Fitting an antibody Fv to an acidic site on a bacterial nuclease domain

This site posed an awkward chemical problem: its helices and loops mixed many carboxylates, which are costly to strip of water, with prolines and other nonpolar side chains. The target was a bacterial Phage-Barnase-EndoU-ColicinE5/D-RelE like nuclease 2 domain-containing protein, possibly just one domain of it. All the structures and binding effects here were predicted by computer, and none was measured.

Target sequence: MKTERNILKMKKWTVQDRYGNMIYMTEERWNHILESRPELEPFLDEFLETIRTGRRRQDALIPNEYRYYKQFDELLPDNNHLVTVVIFKTRVDDAGNYVRNNFVVTGWAKSIILKR

Starting Fv: VH: EVQLQESGPSLVKPSQTLSLTCSVTGDSVTVKRRSWIRKFPGNKLEYMGYINLFGDTKYHPSLKSRISITRDTSKNQYYLQLNSVTTEDTATYYCARSKLFYWGQGTSVTVSS VL: DIVLTQSPATLSVTPGDSVSLSCRASQSVLANLHWYQQKSHESPRLLIKYAKYLESGIPSRFSGSGSGTDFTLSINSVETEDFGMYFCQQLMKGLYTFGGGTKLEIK

A model of the two together, with the target as the first chain:
């Protein structure tokens, strides 16, 4: 049985986005992203900054899913943006209170054509 | 234009604390990772550690008990403190930005009685 | 910790020679390896980022190759301004590390 206590012991990063939402990413989730995209290993700071200061779009099909976008000038050579996917949920804590549960699902580097 | 400039004493006595300042112009100290690197006599480079854009720090394991990296966003500066120095800490100290694509000019520090 | 081993330690050449400098990583860094030049009394100058991408303003006689654990910096037709120290640096995970350097000197 995995409890919320076991989840809370996991190493994680928490950032606040520009809208005031607290969003976290566990080390397990970051490692999962790196399994398919190992080239992202050096860009944890930028990945988290994408959530903190990036703009976001709601997914067209999944209302509680948002994609955060941010441009960077020091990414992988063929890319100029990072994309981070966040799910917005709630959970019940040990005291029985509803609390926000907003977490990173995945992300990738992307090339977006820049207007002149 | 982003510029980094190191400042501090050029001579420090053994057992004292070395304190250096990196003054940043051209961007905010909080938008990128800020690093300290040193070059020993004999041209060996050592990455000492960083403070990232969130204020988190990470240090070289051999320095972990003696090093502190901090910042002051109102002054747009970040700092190195290295405690309990010995003559083996004699080096040129550099501040650097992000993926180390920008370096300061360096400041020479001698540890001697 | 990822250890970078550069060879040779010193490379003595005549201007006009073509040379290759080696950097080997103790474990894979994928393409997360950079090359720097440092002349006496100067800050390190970025030459190559991500194993093979020439930094803006660096002469085309410099090139980089490799991935994983074995990397090479090549200089086609060394010029007198090229003498100095060359370092590789990785930024894969944890703290960045540097190689021990290769000194390129006039023969």
């Amino acid at each position: 049985m995995k409890t919320e206590r076991n989840i809370l012991k996991m190493k994680k990063w928490t950032v606040q986005d520009r809208y005031g939402n607290m969003i976290y990413m566990t080390e397990e989730r970051w490692n999962h992203i790196l399994e398919s995209r190992p080239e992202l290993e050096p860009f944890l700071d930028e990945f988290l900054e994408t959530i903190r200061t990036g703009r976001r779009r709601q997914d067209a099909l999944i209302p509680n899913e948002y994609r955060y976008y941010k441009q960077f000038d020091e990414l992988l050579p063929d890319n100029n943006h990072l994309v981070t996917v966040v799910i917005f949920k709630t959970r019940v804590d040990d005291a029985g209170n509803y609390v926000r549960n907003n977490f990173v699902v995945t992300g990738w580097a992307k090339s977006i054509i820049l207007k002149r | 234009e982003v510029q980094l400039q190191e400042s501090g004493p050029s001579l420090v006595k053994p057992s004292q604390t070395l304190s250096l300042t990196c003054s940043v112009t051209g961007d905010s100290v909080t938008v990128k990772r800020r690093s300290w690197i040193r070059k020993f006599p004999g041209n060996k480079l050592e990455y000492m550690g960083y403070i990232n854009l969130f204020g988190d720090t990470k240090y070289h394991p051999s320095l972990k008990s003696r090093i502190s990296i901090t910042r002051d966003t109102s002054k747009n500066q970040y700092y190195l403190q290295l405690n309990s120095v010995t003559t083996e800490d004699t080096a040129t100290y550099y501040c650097a930005r992000s993926k180390l694509f920008y370096w300061g000019q360096g400041t020479s520090v001698t540890v001697s009685s | 910790d990822i250890v970078l081993t550069q060879s040779p330690a010193t490379l003595s050449v005549t201007p006009g020679d073509s040379v290759s400098l080696s950097c080997r990583a103790s474990q894979s860094v994928l393409a997360n390896l950079h090359w720097y030049q440092q002349k006496s009394h100067e800050s390190p100058r970025l030459l190559i980022k991500y194993a093979k991408y020439l930094e803006s303003g660096i002469p085309s006689r410099f090139s980089g190759s490799g991935s994983g654990t074995d990397f090479t910096l090549s200089i086609n037709s060394v010029e007198t301004e090229d003498f100095g120290m060359y370092f590789c640096q990785q930024l894969m995970k944890g703290l960045y590390t540097f190689g021990g350097g290769t000194k390129l000197e006039i023969k």

Numbering runs sequentially along each chain, and binder residues are marked VH or VL. In the starting model, VH R33, R97 and K99 formed salt bridges with target D45, E74 and E46, respectively. VH L53 and F54 lay against the target helix spanning D45 to R52, while VL covered target P38, P42, F43 and P77.

1. The first candidate combined N to D at position 52 of VH with Y to L at position 53 of VL, and was predicted to bind far worse than the start. VH N52 had hydrogen bonded to target D45, and VL Y53 had rested on target P77. The candidate could not be placed reliably, so its contacts were unknown. Repulsion between the new aspartate and target D45 was a plausible cause, though the VL replacement may have contributed. The start remained the running best.

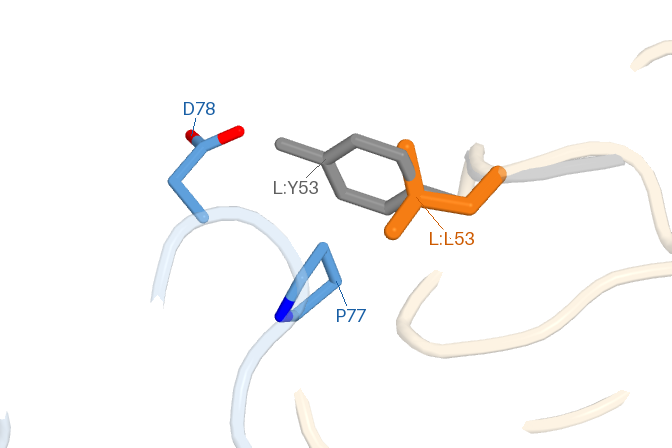
Y to L at VL position 53, laid onto the earlier design's pose near target P77 and D78, with the old side chain gray, the new one orange and target residues blue. Here and below, any dashes link polar atoms that lie close in one sampled model; some don't hold up in repeat predictions, and the text doesn't count them.

2. With S to P at position 98 and F to L at position 101, both in VH, predicted affinity fell. The serine had hydrogen bonded to target E74 and the phenylalanine had leaned against it, but neither successor held a stable contact. VL also lost packing against target P42 and F43, which suggested that the altered loop had shifted the wider interface. Neither replacement was kept.

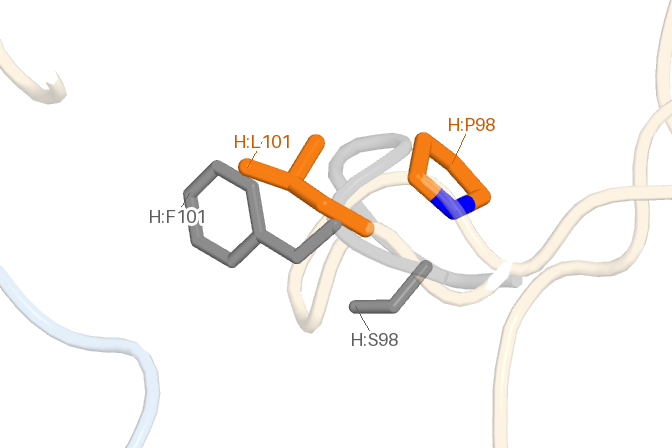
S to P at VH position 98 and F to L at VH position 101, with the old binder laid onto the new pose.

3. In VL, Y to M at position 53 together with L to Y at position 91 was predicted to be neutral. The new side chains covered the same target prolines as the old, P77 and P42 respectively, so these positions seemed to tolerate other sizeable side chains. VH K99 traded its bonds to target E46 and the P42 backbone for a hydrogen bond to the E74 backbone, and VL Y50 left target F43. The running best was unchanged.

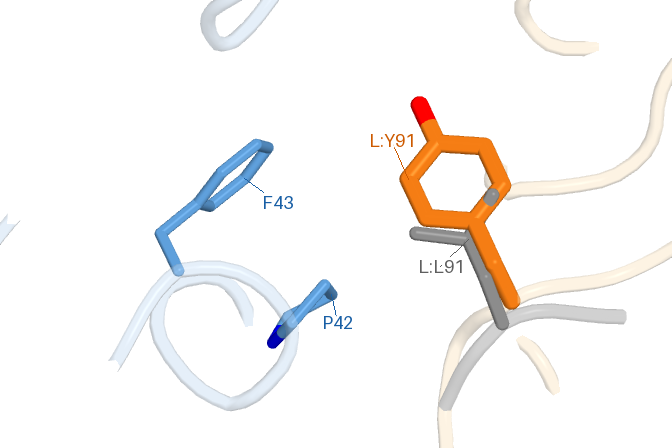
L to Y at VL position 91, with target P42 and F43.

4. Pairing V to T at position 31 of VH with L to V at position 30 of VL was predicted to be beneficial. VH position 31 made no lasting contact in either form. VL V30 touched target E39 as well as the P38 that leucine had reached. Nearby, VL N32 gained packing against target E39 and a hydrogen bond to its backbone, while VH F54 picked up target D45. Closer seating of the VL loop may have explained the gain, although neither replacement was tested alone. Both entered the running best.

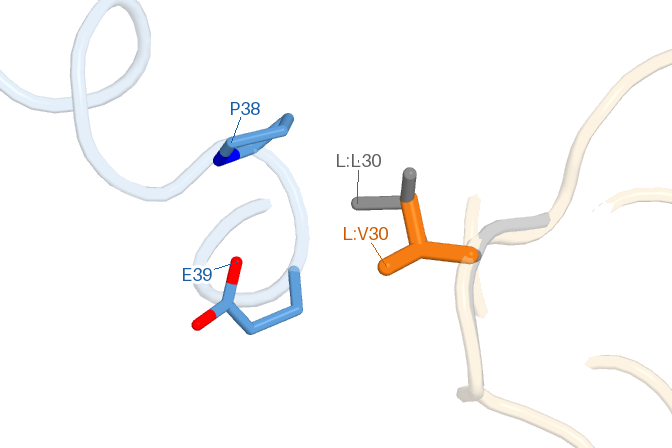
L to V at VL position 30, with target P38 and E39.

5. A candidate carrying L to I at position 53 and F to N at position 54, both in VH, was less likely to bind, by the model. VH L53 had covered target D45 and E49, and VH F54 had covered those plus L48 and R52. Isoleucine only grazed target D45, and asparagine found no stable partner. Packing of VH N52 on target D45 and VL K93 on target E41 also disappeared. Uncovering the helix at both positions at once was the likely cost, and the pair was dropped.

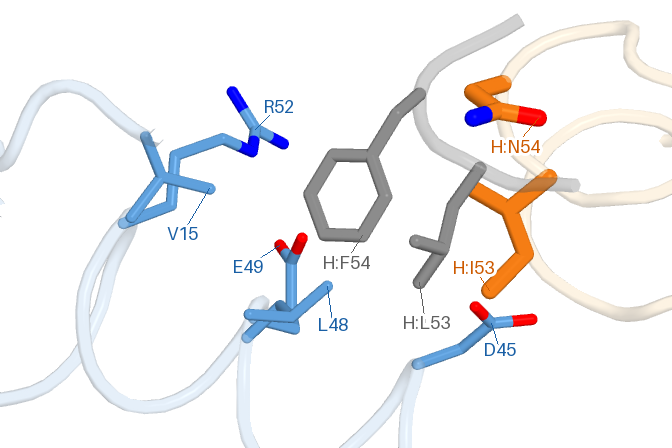
L to I at VH position 53 and F to N at VH position 54, with target V15, D45, L48, E49 and R52.

6. After F to Y at position 54 of VH and Y to W at position 50 of VL, predicted affinity stayed about level. VH Y54 still lay against target L48 and R52 and now hydrogen bonded to the side chain and backbone of E49. VL W50 covered target F43, L76 and P77, just as tyrosine had. VH K32 gained a salt bridge to target E74, while VL K93 lost its packing on target E41. The new polar bonds may only have repaid the cost of displacing water. The running best stood.

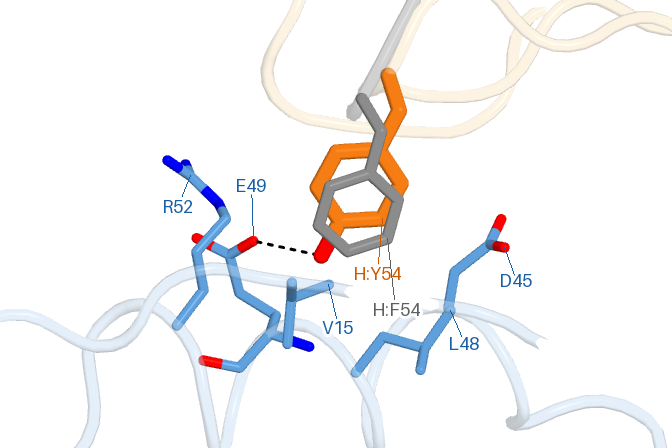
F to Y at VH position 54, with target V15, D45, L48, E49 and R52.

7. The candidate with K to L at position 32 and F to V at position 54, both in VH, was predicted to bind better. VH K32 had formed a salt bridge with target D73, whereas leucine settled against target E46, E49 and F72. VH V54 gave up the phenylalanine's helix contacts and merely brushed target T14 and V15. Meanwhile the VH T30 backbone bonded to target R52, VH T31 reached target E49 and VH L53 reached target L48, although VH N52, VL V30 and VL N32 lost some packing. Glutamates have nonpolar stems, and covering them may have been worth more than an exposed ion pair. Both replacements were carried forward.

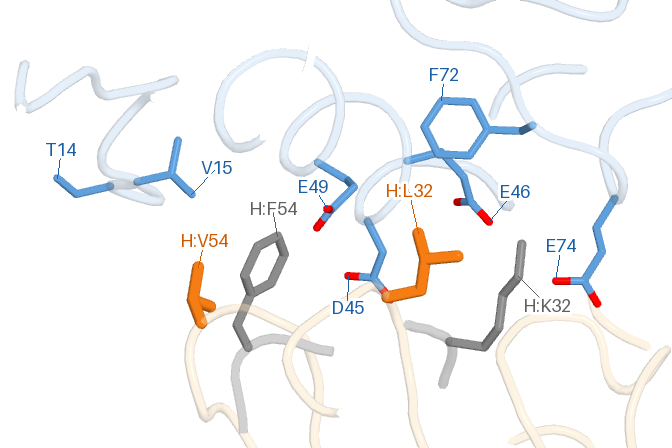
K to L at VH position 32 and F to V at VH position 54, with target residues including T14, V15, E46, E49 and F72.

8. Two VH replacements, T to L at position 30 and L to W at position 53, were together predicted to be deleterious. VH position 30 kept its hydrogen bond to target R52, which came from the backbone. VH L53 had lain across target D45, L48 and E49, but tryptophan sat over V15, L48 and R52, and VH L32 lost target E49 too. The large ring apparently suited the acidic part of the helix less well. The candidate was set aside.

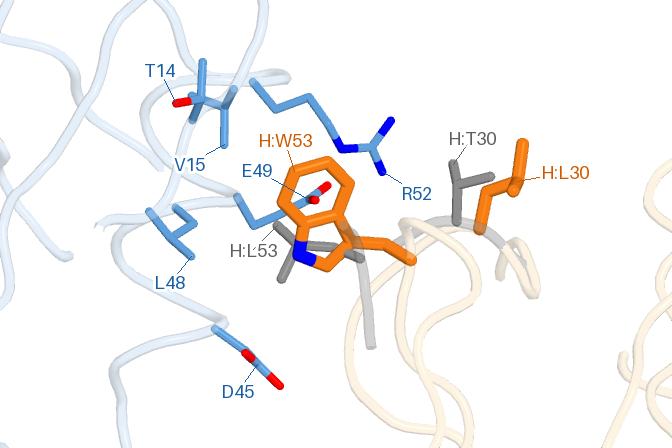
T to L at VH position 30 and L to W at VH position 53, with target T14, V15, D45, L48, E49 and R52.

9. With V to Y at position 30 and K to G at position 93, both in VL, predicted affinity rose. VL V30 had by now lost steady contact, and tyrosine restored packing on target P38 and E39. VL K93 had lain against target E41 and formed a salt bridge with it, while glycine bonded to it through the backbone. VL L91 and M92 gained packing on target P42, as did VH N52 on target D45, though VH T30 lost its bond to target R52. Aromatic rings pair well with proline, and glycine may have allowed a closer approach. This became the running best.

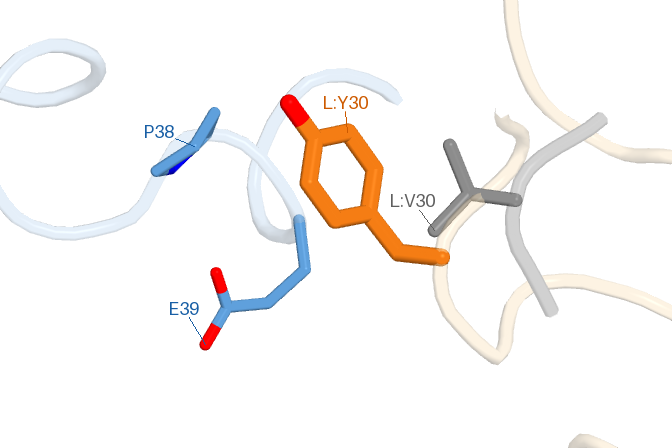
V to Y at VL position 30, with target P38 and E39.

10. Combining K to P at position 99 of VH with G to S at position 94 of VL made the Fv far less likely to bind, by the model. VH K99 had tied the site together, pairing with target E46, lying along P42, F43 and E74, and hydrogen bonding to P42 and E74. Proline, with neither a charge nor a backbone NH, kept none of this. VH S98 also lost its bonds to target E46 and E74, and VH L32 slipped off target E49. VL position 94 lost only a faint touch on target E41, so the lysine was probably the larger loss. Neither replacement survived.

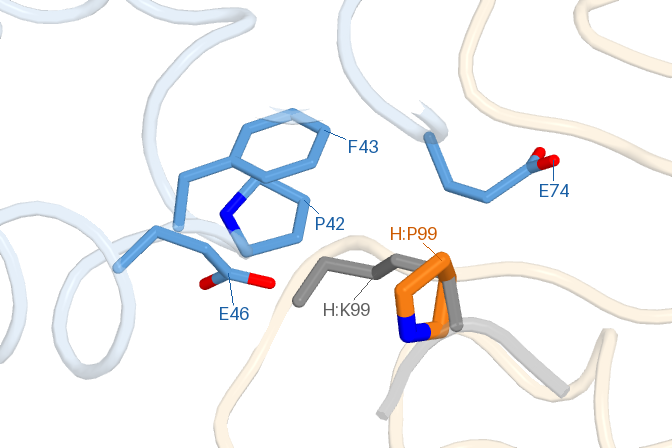
K to P at VH position 99, with target P42, F43, E46 and E74.

11. In VH, R to I at position 97 plus K to D at position 99 was predicted to be strongly deleterious. Isoleucine offered nothing in place of the arginine's salt bridge to target E74, and aspartate put a negative charge beside target E46, formerly the lysine's partner. VH R33 gained a bridge to target E46, but VH T31 and L53 lost helix packing. Lost attraction and added repulsion were the natural reading, and the running best was retained.

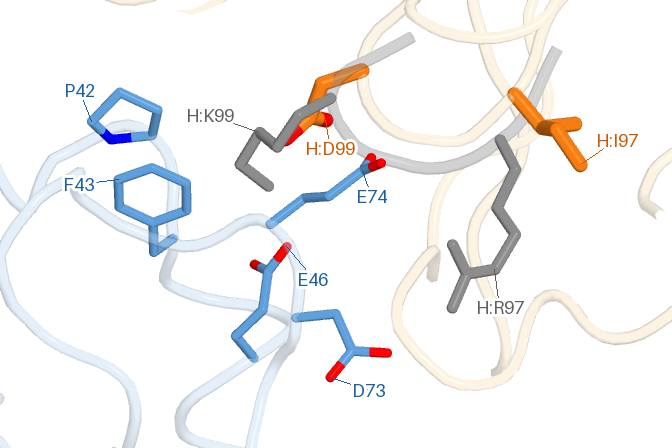
R to I at VH position 97 and K to D at VH position 99, with target P42, F43, E46, D73 and E74.

12. When L to Y at position 53 of VH accompanied Y to L at position 30 of VL, predicted affinity fell sharply. Like tryptophan earlier, VH Y53 left target D45 and E49 for V15 and R52 while keeping L48. VL L30 only skimmed target P38, where tyrosine had covered P38 and E39. The neighbours suffered as well: VH N52 let go of target D45, and VL N32 lost its bond to the target E39 backbone. Both patches seemed to have loosened together, and the candidate was discarded.

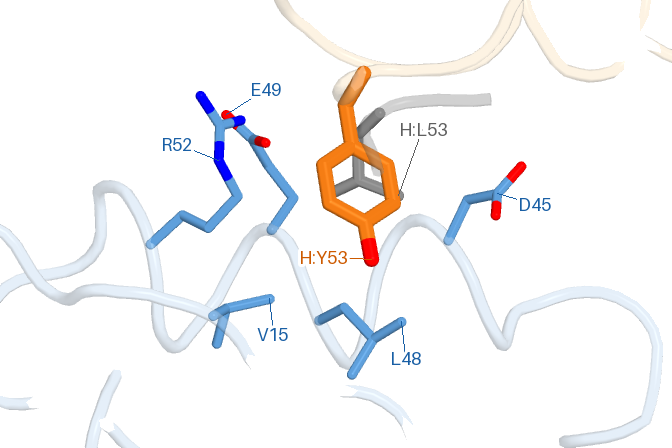
L to Y at VH position 53, with target V15, D45, L48, E49 and R52.

13. The candidate bearing L to V at position 91 and G to L at position 94, both in VL, was predicted to bind worse. The shorter valine scarcely reached target P42, which VL L91 had covered, and VL L94 lost the glycine's light touch on target E41. The VL G93 bond to target E41 and VH N52 packing on target D45 went too, although VH T30 regained target R52. Too little reach at one position or too much bulk at the other could have been responsible. Neither was adopted.

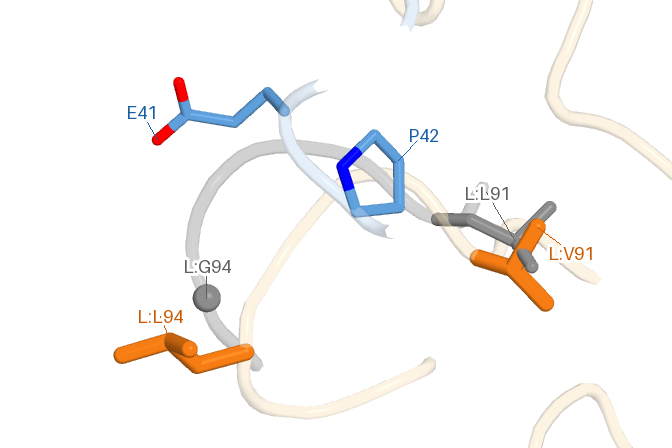
L to V at VL position 91 and G to L at VL position 94, with target E41 and P42.

14. Making S to G at position 98 and L to G at position 100, both in VH, left the Fv more likely to bind, by the model. VH S98 had hydrogen bonded to target E46 and E74, and glycine hardly met E74. At VH position 100, however, a glancing contact with target E74 became a backbone hydrogen bond. VH D56 gained a bond to target W13 and VL Y96 to the target P42 backbone, while VH T31 lost target E49. The glycines may have let the loop adopt a better fitting shape. Both joined the running best.

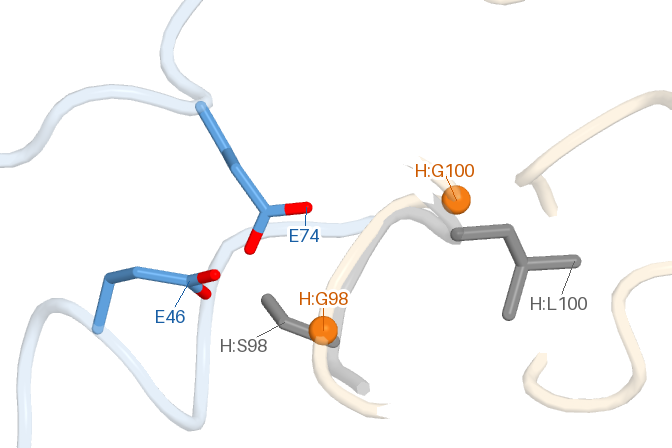
S to G at VH position 98 and L to G at VH position 100, with target E46 and E74.

15. With Y to S at position 102 of VH and Y to R at position 30 of VL, the Fv was predicted to bind far worse. VH Y102 had hydrogen bonded to target D73 and lain against D73 and E74, and serine kept no stable contact. VL R30 held target P38 but lost E39 and formed no salt bridge despite the nearby glutamates. VH L32 lost helix packing and VH N52 its bond to target D45, though VH T30 and T31 regained contacts. The loss of either ring could have driven the drop, and the running best stayed.

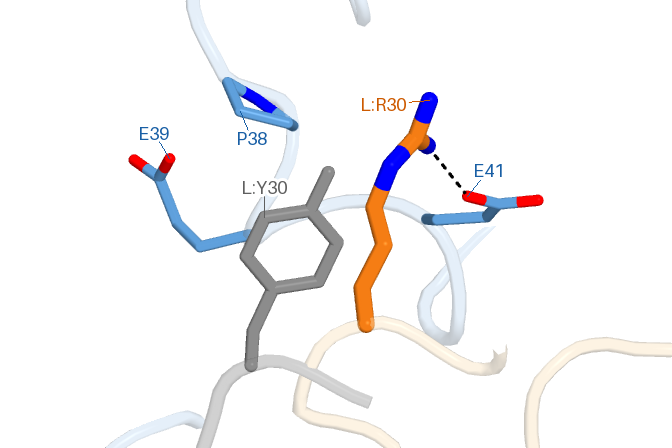
Y to R at VL position 30, with target P38, E39 and E41.

The overall best was candidate 14, which had a confidently modelled interface and was predicted to bind far better than the start. Its accumulated replacements gave VH T31, L32, V54, G98 and G100, and VL Y30 and G93.

Final Fv: VH: EVQLQESGPSLVKPSQTLSLTCSVTGDSVTTLRRSWIRKFPGNKLEYMGYINLVGDTKYHPSLKSRISITRDTSKNQYYLQLNSVTTEDTATYYCARGKGFYWGQGTSVTVSS VL: DIVLTQSPATLSVTPGDSVSLSCRASQSVYANLHWYQQKSHESPRLLIKYAKYLESGIPSRFSGSGSGTDFTLSINSVETEDFGMYFCQQLMGGLYTFGGGTKLEIK

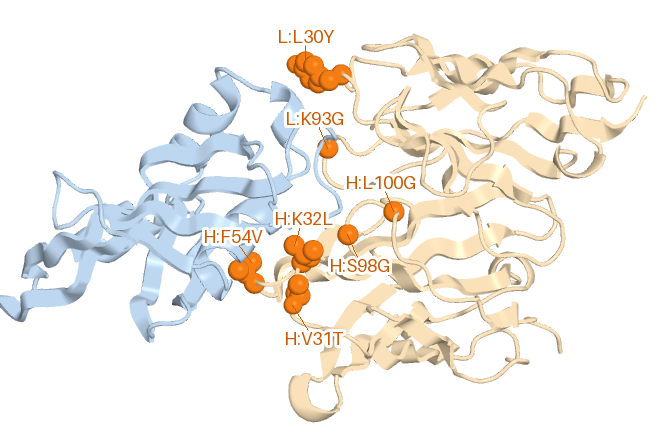
The whole final complex, with the target pale blue, the binder pale orange and side chains that differ from the start as orange spheres.

Since replacements always came in pairs, preferences at single positions remained inferences. The predictions favored positive charge at specific places: VH R33 against target D45, VH R97 against target D73 and E74, and VH K99 against target E46. Around the target D73 and E74 loop, they favored glycines at VH 98 and 100, backbone hydrogen bonds, and the rings of VH F101 and Y102. Along the helix, they favored leucines at VH 32 and 53 and a neutral hydrogen bond donor at VH 52, while VH 54 did not need a ring. The target prolines were best served by aromatic or sizeable nonpolar groups, with VL Y30 on P38, VL L91 and M92 on P42, and VL Y50 and Y53 on P77. Glycines at VL 93 and 94 suited the approach to target E41.

The predictions argued against aspartate at VH 52 or 99, proline at VH 98 or 99, aromatic bulk at VH 53, and shortening VH 102 or VL 91. Nor did they reward positive charge everywhere, since two favored candidates each gave up a lysine salt bridge. In the models, this acidic site wanted a few well placed cations surrounded by close packing and backbone hydrogen bonds.